# Binder side chains at the interface with a DUF1835 domain-containing protein

The target is a DUF1835 domain-containing protein from *Vibrio*.

Target sequence: MQSYQDLERDGDYVVWVGQSVDEQLMLRLLCSVLPEHSLFLADVTTGQLDKGTIPIVGACSTKELTSVIPVPIDIFQQAKLAKEWDSILVCRNMVRTWNGSAIVSHDETFFDEALLSAIGSRVCVAAEAIGRVLGDYVGQVGDTFLCYRLRVLILKGIVCAVGEGPLFRSQLSLAL

Starting binder sequence: NKVLEKILEEYKDYDVYVSERRNRRGFLVYIVTAFDKDDNFVGIILIFIKDGITVMIYKSDGSKYVFRVD

A model of the two together, with the target as the first chain:
């Protein structure tokens, strides 16, 4: 059901972003679907962050977030970001990462090497291997996608999985 | 670590495994994996330690939580 909100012009919107690919994708989506609105960018990396802060909106304290001063997104930048979203929609690559300045698209196998590296030369529990990749690529990939790739690697015989329980509990090793 | 202890207490009714490593950015990371009585995956909790503490939770239903502990 279409709501009146789809047809109404509201006041200014503040878009919060950090160094995660999902935040940067959301910014581009909003620029695309709200072309008639004034948008402000609140980038956490411009704030007064403690040295140990992971620069993702949800990982910032209230004090750190209040130090961020939103800035207007000018009309040319808003149009550029909207165009980037349109390009993302037609891109067939399944994986996207944020490199600090741009969204980069990759083949679906992009994180496979990281998974294989996390398993290593010794037997490893699947949940731990996935956790290691999540910890190394904060804000770039989720556990559901890594689980999918792990299943593919097992199906292809690149990874051996032993155990009667669920995949996450399986003991993994690299095939010879 | 008080945050790790609080997480282990919250998950006391689950089968929980803890490992520790240093990630590529130099954070000390506790990787906590939890399973229920039927051996179903419940979630992965990452505790990042470097000057401050950040917790990231990846639940079996696909939900994700991120928060800072001062």
């Amino acid at each position: 059901m279409q709501s009146y909100q789809d047809l109404e012009r509201d006041g200014d919107y503040v878009v919060w972003v950090g160094q995660s690919v999902d935040e940067q994708l959301m910014l581009r989506l909003l620029c695309s679907v709200l072309p008639e609105h004034s948008l402000f960018l609140a980038d956490v990396t411009t704030g007064q962050l403690d040295k140990g802060t992971i620069p993702i909106v949800g990982a910032c304290s209230t004090k750190e977030l209040t130090s961020v001063i939103p800035v207007p997104i000018d009309i040319f930048q808003q149009a550029k970001l909207a165009k980037e979203w349109d390009s993302i929609l037609v891109c067939r690559n399944m994986v996207r990462t944020w490199n600090g300045s741009a969204i980069v698209s990759h083949d679906e196998t992009f994180f496979d090497e990281a998974l294989l590296s996390a398993i290593g030369s010794r037997v490893c529990v699947a949940a731990e291997a996935i956790g290691r990749v999540l910890g190394d690529y904060v804000g770039q990939v989720g556990d559901t996608f890594l689980c999918y790739r792990l299943r593919v690697l097992i199906l292809k015989g690149i990874v051996c999985a032993v155990g009667e329980g669920p995949l996450f509990r399986s003991q993994l090793s690299l095939a010879l | 670590n008080k945050v790790l202890e609080k997480i282990l207490e919250e998950y006391k009714d689950y089968d929980v495994y803890v490992s520790e490593r240093r990630n590529r950015r130099g954070f000390l990371v506790y990787i906590v994996t939890a399973f229920d009585k039927d051996d179903n995956f419940v979630g992965i909790i990452l505790i990042f330690i470097k000057d401050g503490i950040t917790v990231m939770i990846y639940k079996s239903d696909g939900s994700k939580y991120v928060f800072r502990v001062d």

All structures and effects reported here are what a structure prediction model leads one to expect; none was measured, and real binding may differ.

## Strand 5 at the target's Asp50 and Glu64

The first design took the starting binder as its parent, the term used throughout for the best design so far. It combined the substitutions Phe41Val and Arg68Tyr. Phe41, in the loop after strand 2, lay against target Phe168. Arg68, on strand 5, formed salt bridges with target Asp50 and Glu64, and also hydrogen-bonded to and packed against target Thr53. With Phe41Val and Arg68Tyr, binding was predicted to weaken greatly, and the parent was retained. The model found no well-defined placement for the altered binder, so no new contacts can be described. Tyrosine carries no charge to pair with the two acids, which probably contributed, although the effect of Val41 cannot be separated.

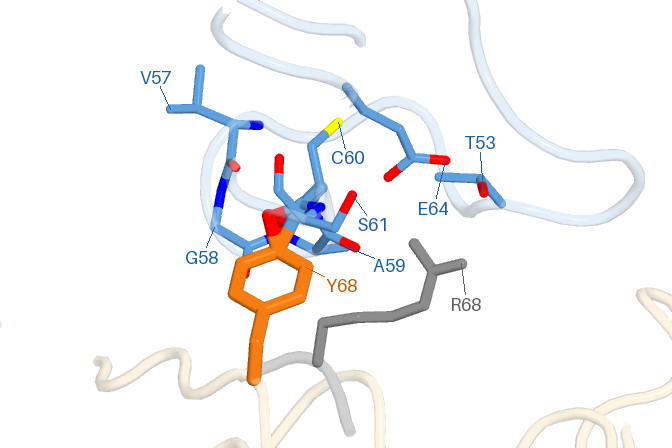
Close-up of Arg68Tyr, with target residues including Thr53, Ala59 and Glu64; the old side chain is gray, the new one orange and the target's residues blue. Dashes in these pictures mark polar contacts in a single prediction; the text goes by what most predictions agree on, which may be fewer bonds.

The next design carried Phe67Tyr and Arg68Gly. Phe67, the neighbour of Arg68 on strand 5, made only slight contact with target Gly58, while Arg68 held the same charged and polar contacts as before. For Phe67Tyr with Arg68Gly, binding was predicted to deteriorate severely versus the parent, which stayed in place. Tyr67 kept the slight contact with Gly58, but Gly68 merely grazed target Gly58 and Ala59, and Met56 on strand 4 lost its contact with target Ile54. Glycine has no side chain with which to replace the salt bridges, a likely reason for the loss.

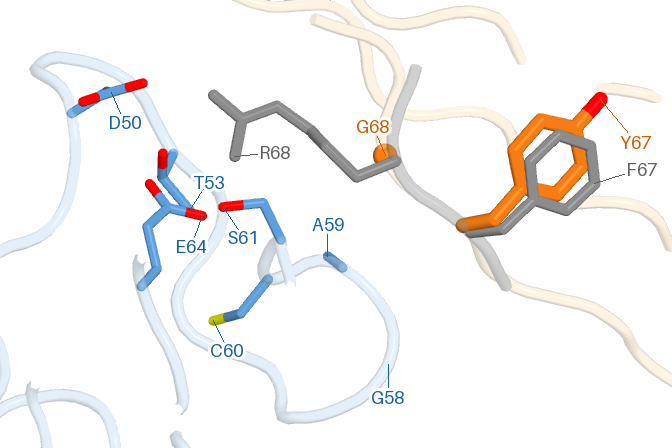
Close-up of Arg68Gly and Phe67Tyr, with target residues including Asp50, Thr53 and Glu64.

## From the strand 1–2 loop into the sheet

Arg24His and Asp51Ser were then introduced together. Arg24, in the loop between strands 1 and 2, formed a salt bridge with target Asp136, packed against it and hydrogen-bonded to it through its own backbone. Asp51, in the loop after strand 3, lightly touched target Lys51 and Gly52. Next to the parent, the Arg24His and Asp51Ser variant was predicted to bind the target about equally well, and it was not carried forward. His24 still leaned on Asp136 but lost both the salt bridge and the backbone hydrogen bond, while Ser51 gained a hydrogen bond to the backbone of Gly52. Arg21 still paired with Asp136, which may have softened the loss.

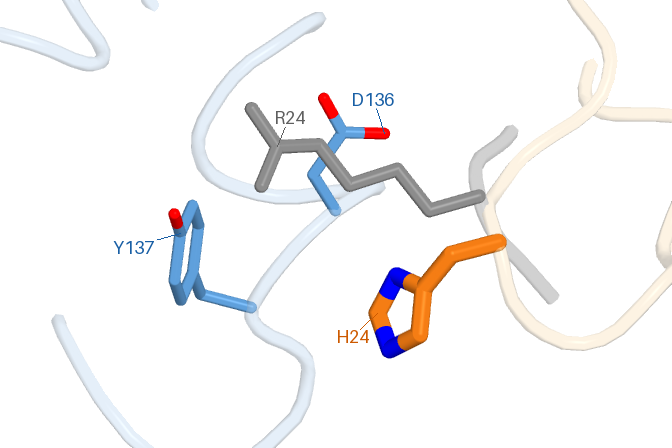
Close-up of Arg24His, with target residues Asp136 and Tyr137.

A further design joined Phe35Tyr on strand 2 to Leu46Gln on strand 3. Phe35 packed against target Phe168 and Arg169; Leu46 covered target Gly131 and Leu134. After Phe35Tyr and Leu46Gln, the binder was expected to hold on to the target far more loosely than the parent did, and the parent was kept. Again the model gave no dependable placement from which to read contacts. Polar glutamine is a poor match for Leu134, which may have mattered, but the two substitutions were not separated.

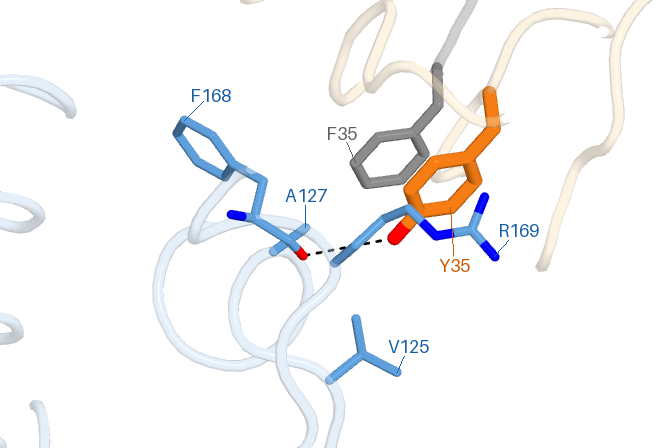
Close-up of Phe35Tyr, with target residues Val125, Ala127, Phe168 and Arg169.

Ser19Pro and Tyr58Phe followed. Ser19, on strand 1, hydrogen-bonded to target Glu128, and Tyr58, on strand 4, packed against target Leu134 and Asp143. With Ser19Pro and Tyr58Phe, predicted binding weakened greatly, so the parent did not change. Phe58 kept both contacts, but Pro19 had no stable contact. Nearby, Arg21 lost its contacts with target Arg132 and Asp136. Glu20 formed a salt bridge with Arg132 but came close to the like-charged Glu128, and Arg22 moved against Arg132. Proline fits poorly within a strand, which could account for the rearrangement.

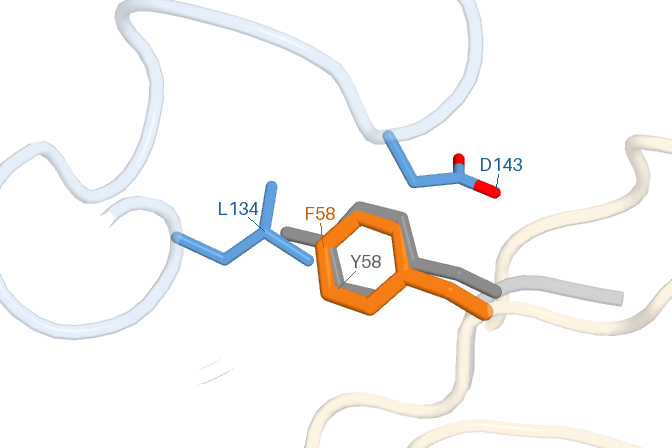
Close-up of Tyr58Phe, with target residues Leu134 and Asp143.

The following design held Asn23Asp and Phe48Asn. Asn23, on strand 1, hydrogen-bonded to the backbone of target Gly135. Phe48, on strand 3, packed against target Ile54, Gly135 and Val138. For this pair, binding was predicted to deteriorate by a large margin versus the parent, which was retained. Asp23 only skimmed target Gly135 and Asp136, and Asn48 kept Ile54 alone. Phe27 and Met56 also lost Ile54, while Arg68 gained contacts with target Cys60 and Ser61. A polar asparagine probably served the hydrophobic Ile54 and Val138 less well than phenylalanine, but Asp23 may have contributed too.

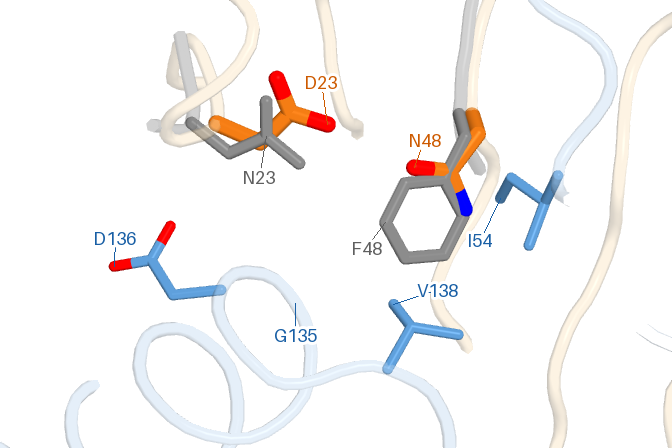
Close-up of Phe48Asn and Asn23Asp, with target residues Ile54, Gly135, Asp136 and Val138.

Tyr58His was next combined with Phe67Gln. Tyr58 rested on target Leu134 and Asp143, and Phe67 had its marginal contact with target Gly58. Next to the parent, the variant was predicted to bind the target much worse, and it was set aside. His58 still reached both Leu134 and Asp143, and Gln67 lost only the faint touch on Gly58. These contacts do not explain so large an effect.

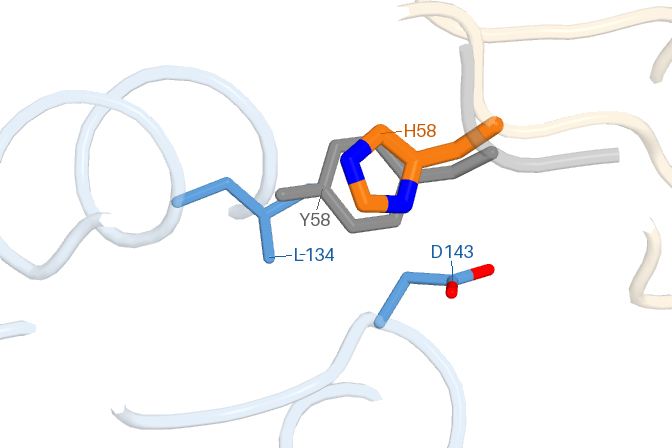
Close-up of Tyr58His, with target residues Leu134 and Asp143.

## Strand 2 at the target's Gly52–Ile54 loop

Phe27Tyr and Lys64Arg were introduced in one design. Phe27, on strand 2, packed against target Ile54, whereas Lys64, on strand 5, had no lasting contact. After Phe27Tyr and Lys64Arg, the binder was predicted to hold on to the target more tightly than the parent did, and this design became the new parent. Tyr27 kept Ile54, packed against target Gly52 and added a hydrogen bond to the Gly52 backbone; Arg64 formed a salt bridge with target Asp143. Tyrosine retains the aromatic ring while adding a polar group, which suits this mixed site, but the gain belongs to the pair.

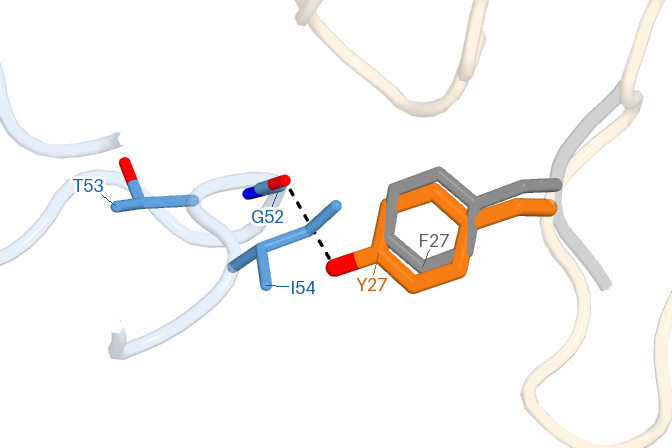
Close-up of Phe27Tyr, with target residues Gly52, Thr53 and Ile54.

## Strands 1 and 2 facing Ala127, Phe168 and Arg169

The next design replaced Phe35, which sat against target Phe168 and Arg169, and Asp70, a residue at the chain's end without target contact. The substitutions were Phe35Gln and Asp70Asn. With them, binding was predicted to weaken, and the parent remained. Gln35 hydrogen-bonded to Arg169 and packed against it but no longer covered Phe168. Tyr17, on strand 1, lost its own hydrogen bond to and packing on Arg169, and Asn70 remained without contact. The polar side chain probably offered Phe168 less than the aromatic ring had.

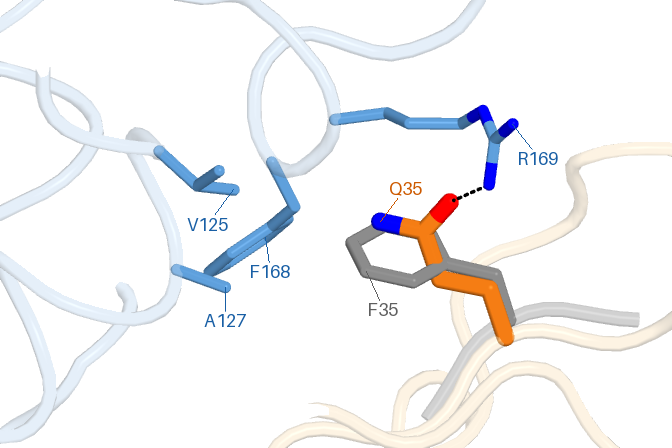
Close-up of Phe35Gln, with target residues Val125, Ala127, Phe168 and Arg169.

Arg21Gln and Phe35Val came next. Arg21, on strand 1, formed a salt bridge with target Asp136 and packed against target Arg132 despite the like charge; Phe35 covered Phe168 and Arg169. For Arg21Gln with Phe35Val, binding was predicted to deteriorate versus the parent, which was kept. Gln21 stayed against Arg132 and hydrogen-bonded to its backbone, but the salt bridge was gone. Val35 reached only Arg169, and Tyr17 again lost Arg169. In return, Glu20 and Arg24 made backbone hydrogen bonds to Arg132 and Asp136 respectively, and Asn23 packed against Asp136. These gains may not have offset the joint loss of a charge pair and the Phe168 contact.

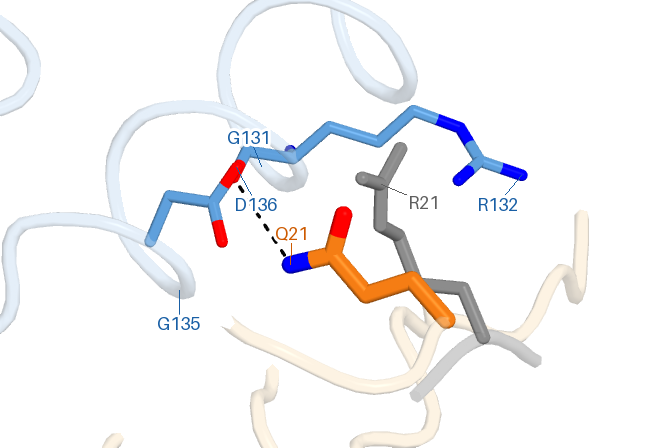
Close-up of Arg21Gln, with target residues Gly131, Arg132, Gly135 and Asp136.

Thr33Val was then paired with Arg64Lys. Thr33, on strand 2, packed against target Ala127, and Arg64 held the salt bridge with Asp143. Next to the parent, this variant was predicted to bind the target about equally well, and the parent was unchanged. Val33 touched target Glu128 as well as Ala127, while Lys64 made no stable contact. Tyr17 gained packing on Glu128, and Ser19 lost its hydrogen bond there. Either the Arg64 salt bridge carried little weight or Val33 made up for it.

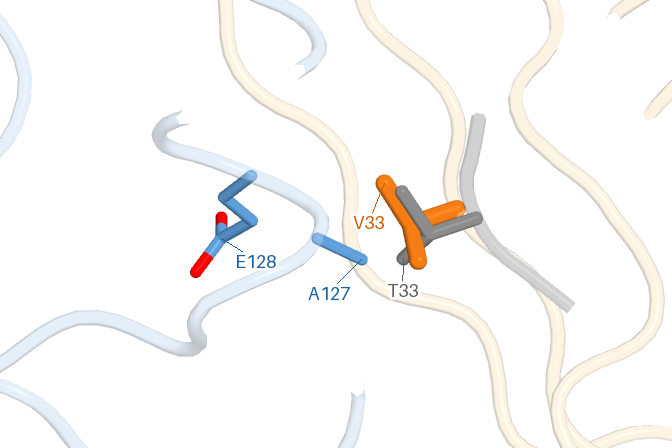
Close-up of Thr33Val, with target residues Ala127 and Glu128.

Another design brought in Tyr17Glu and Phe41Leu. Tyr17 hydrogen-bonded to target Arg169 and packed against it; Phe41 lay on target Phe168. After Tyr17Glu and Phe41Leu, the binder was predicted to hold on to the target more tightly than its parent did, and both substitutions were carried forward in a new parent. Glu17 formed a salt bridge with Arg169, and Leu41 kept its place on Phe168. Asn23 and Arg24 packed against Asp136, where Arg24 also made a backbone hydrogen bond, while Ile44 on strand 3 lost target Ile130. An acid opposite Arg169 is a natural charge match, though the share due to Leu41 is unknown.

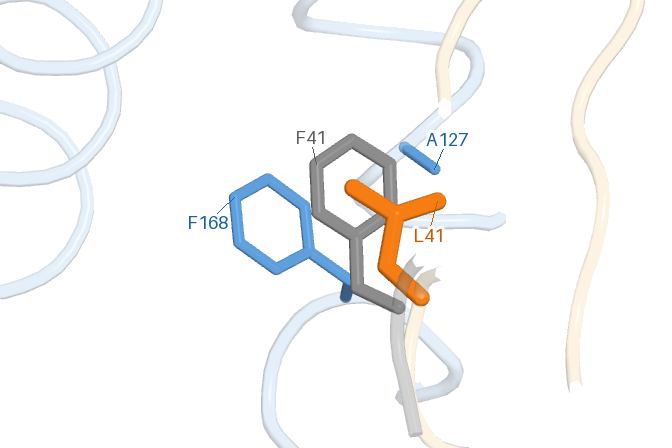
Close-up of Phe41Leu, with target residues Ala127 and Phe168.

## Strands 1 to 3 over the target's central helix

Arg21Tyr and Phe48Leu were combined next. Arg21 still bridged to Asp136 and packed against Arg132, and Phe48 covered Ile54, Gly135 and Val138. With Arg21Tyr and Phe48Leu, binding was predicted to hold steady, and the parent stayed. Tyr21 packed against Arg132 and Asp136 and hydrogen-bonded to both backbones and to the Asp136 side chain. Leu48 kept only Ile54. Ser19 and Ile31 gained packing on Glu128, and Thr54 on Ala59, whereas Asn23 and Arg24 lost Asp136. The hydrogen bonds of Tyr21 may have compensated for the missing charge.

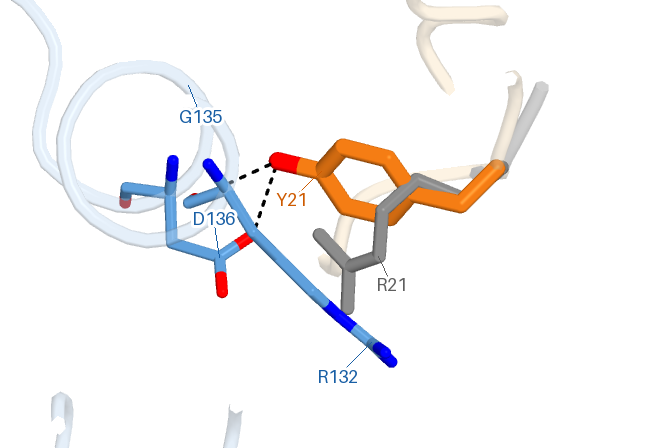
Close-up of Arg21Tyr, with target residues Arg132, Gly135 and Asp136.

Ile31Val and Phe35Leu followed, both on strand 2. Ile31 packed against target Gly131 and Arg132; Phe35, in this parent, touched Ala127 as well as Phe168 and Arg169. For this pair, binding was predicted to deteriorate greatly versus the parent, which was retained. Val31 kept its contacts, but Leu35 kept only Arg169. Glu17 lost its salt bridge, and Asn23 and the Arg24 backbone lost Asp136, although Ile44 gained Ile130 and Leu134. Leucine lacks the aromatic ring that had faced Phe168, a possible factor, with the part played by Val31 unresolved.

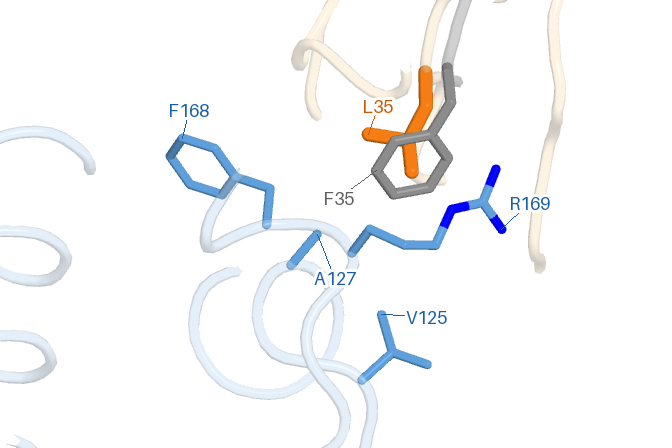
Close-up of Phe35Leu, with target residues Val125, Ala127, Phe168 and Arg169.

## Outer loops and the strand 1 edge

Lys50Arg and Lys59Arg were made together. Lys50, in the loop after strand 3, packed against target Gly52; Lys59, on strand 4, had no stable contact. Next to the parent, the variant was predicted to bind the target about equally well, and it was not adopted. Arg50 kept Gly52, and Arg59 remained without contact. Thr54 gained Ala59 and Arg68 gained Ser61, but Tyr27 lost its hydrogen bonds to the backbones of Gly52 and Thr53. Both substitutions preserved positive charge, consistent with the small net effect.

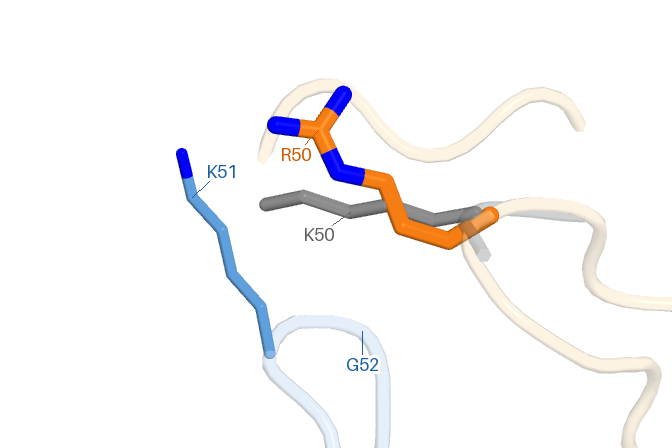
Close-up of Lys50Arg, with target residues Lys51 and Gly52.

The next pair was Glu17Trp and Tyr58Ile. Glu17 held its salt bridge with Arg169, and Tyr58 packed against Leu134 and Asp143. After Glu17Trp and Tyr58Ile, the binder was expected to hold on to the target more loosely than the parent did, and the parent was kept. Trp17 packed against target Val125 and Arg169, while Ile58 only brushed its former partners. Arg24 also lost Asp136 and a hydrogen bond to target Tyr137. Tryptophan cannot replace the charge pairing with Arg169, one probable contribution alongside the weakened contacts at position 58.

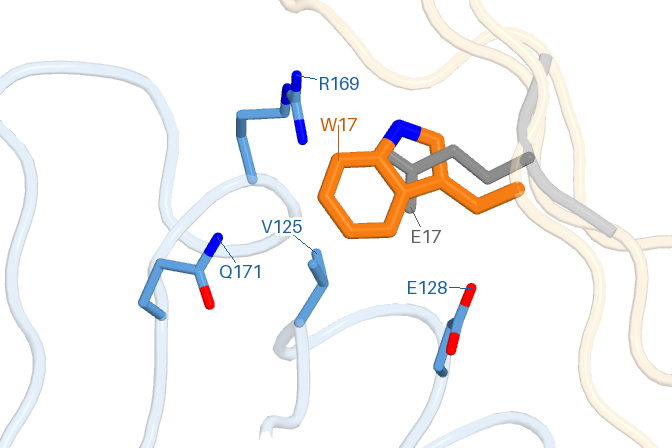
Close-up of Glu17Trp, with target residues Val125, Glu128, Arg169 and Gln171.

Phe35Val returned, now beside Asp39Tyr. Phe35 covered Ala127, Phe168 and Arg169; Asp39, in the loop after strand 2, packed against target Pro166 and Arg169 and formed a salt bridge with the latter. With Phe35Val and Asp39Tyr, predicted binding held steady, and the parent was not replaced. Val35 kept only Arg169, and Tyr39 kept its packing without the salt bridge. Asp15 added a backbone hydrogen bond to Arg169, Glu17 packed against Arg169 and Ser19 against Glu128, while Asn23 lost Asp136 and Ile44 lost Ala127. The acids at positions 15 and 17 may have covered for Asp39.

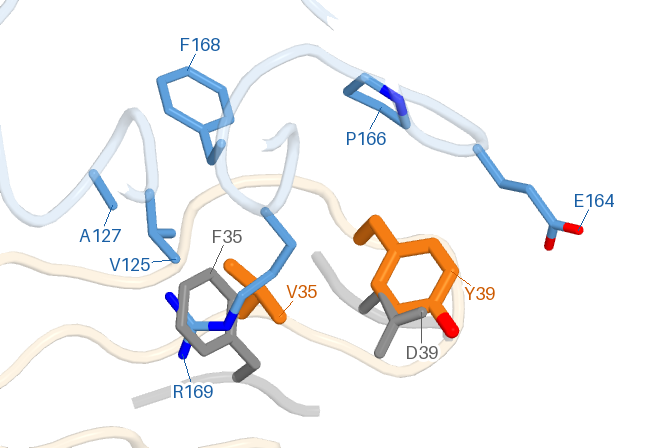
Close-up of Phe35Val and Asp39Tyr, with target residues including Ala127, Pro166, Phe168 and Arg169.

Ile31Val was also tested with Phe35Thr. Ile31 lay against Gly131 and Arg132, and Phe35 against Ala127, Phe168 and Arg169. For this combination, binding was predicted to deteriorate greatly versus the parent, which again stood. Val31 kept its contacts; Thr35 hydrogen-bonded to and packed against Arg169 only. Glu17 lost its salt bridge and came near the like-charged Glu128, Ser19 lost its hydrogen bond to Glu128, and Arg24 lost its backbone hydrogen bond to Asp136. Thr33 gained Glu128 and Ile44 gained Ile130. Small, polar threonine offers Phe168 little, but Val31 may also have contributed.

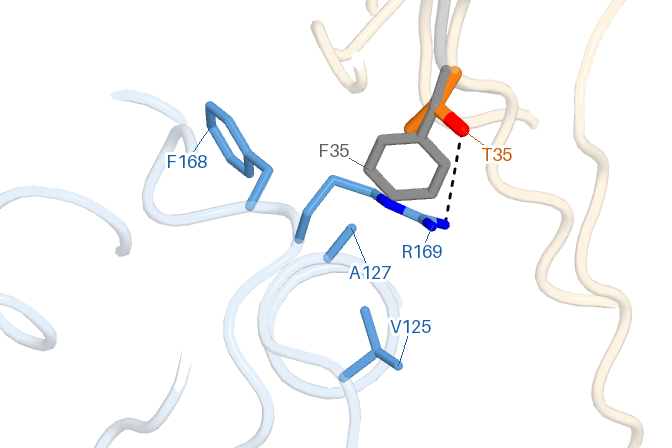
Close-up of Phe35Thr, with target residues Val125, Ala127, Phe168 and Arg169.

## The best design

The best design overall was the parent carrying Phe27Tyr, Lys64Arg, Tyr17Glu and Phe41Leu. It was predicted to bind far better than the starting binder.

Sequence of the best design: NKVLEKILEEYKDYDVEVSERRNRRGYLVYIVTAFDKDDNLVGIILIFIKDGITVMIYKSDGSRYVFRVD

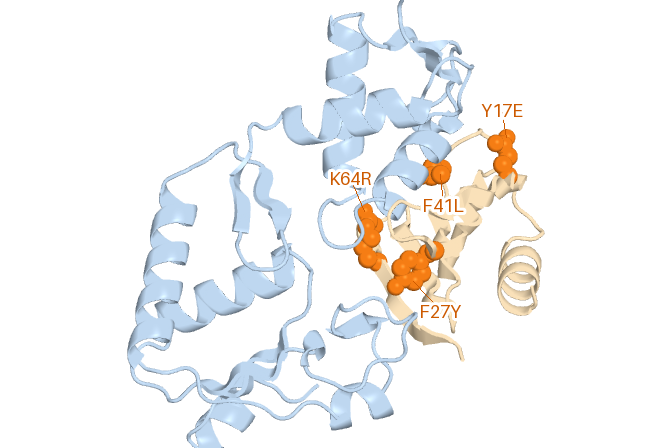
The whole complex of the best design, with the target in pale blue, the binder in pale orange and the side chains that differ from the start as orange spheres.

## What this target wants from a binder

The predictions favor a hydrophobic centre framed by charges that complement the target's. At position 68, they favor keeping arginine opposite Asp50 and Glu64: both designs without it fell sharply, though each carried a second substitution. Arg169 calls for acids, supplied by Asp15, Glu17 and Asp39, of which Asp39 appeared replaceable. Near Asp136, the requirement was looser, since His24 and Tyr21 each appeared in a design that held steady.

In the centre, Ile31, Leu46 and Phe48 present hydrophobic surface to the target's helix and Ile54. Leucine at 48 was tolerated in its pairing, whereas polar residues at 46 and 48 accompanied large losses. Phe35 is the safest choice beside Phe168, and polar replacements there are best avoided; valine gave mixed results, depending on its companions. Leucine serves at position 41. Tyrosine suits position 27, where it can meet both Ile54 and the backbone of the Gly52–Thr53 loop, and it is also the prudent choice at 58, where every replacement tried accompanied a loss. Proline at 19 is best avoided. The Arg64 salt bridge looks optional.

Because the substitutions were always made in pairs, these preferences remain provisional until each is tested alone.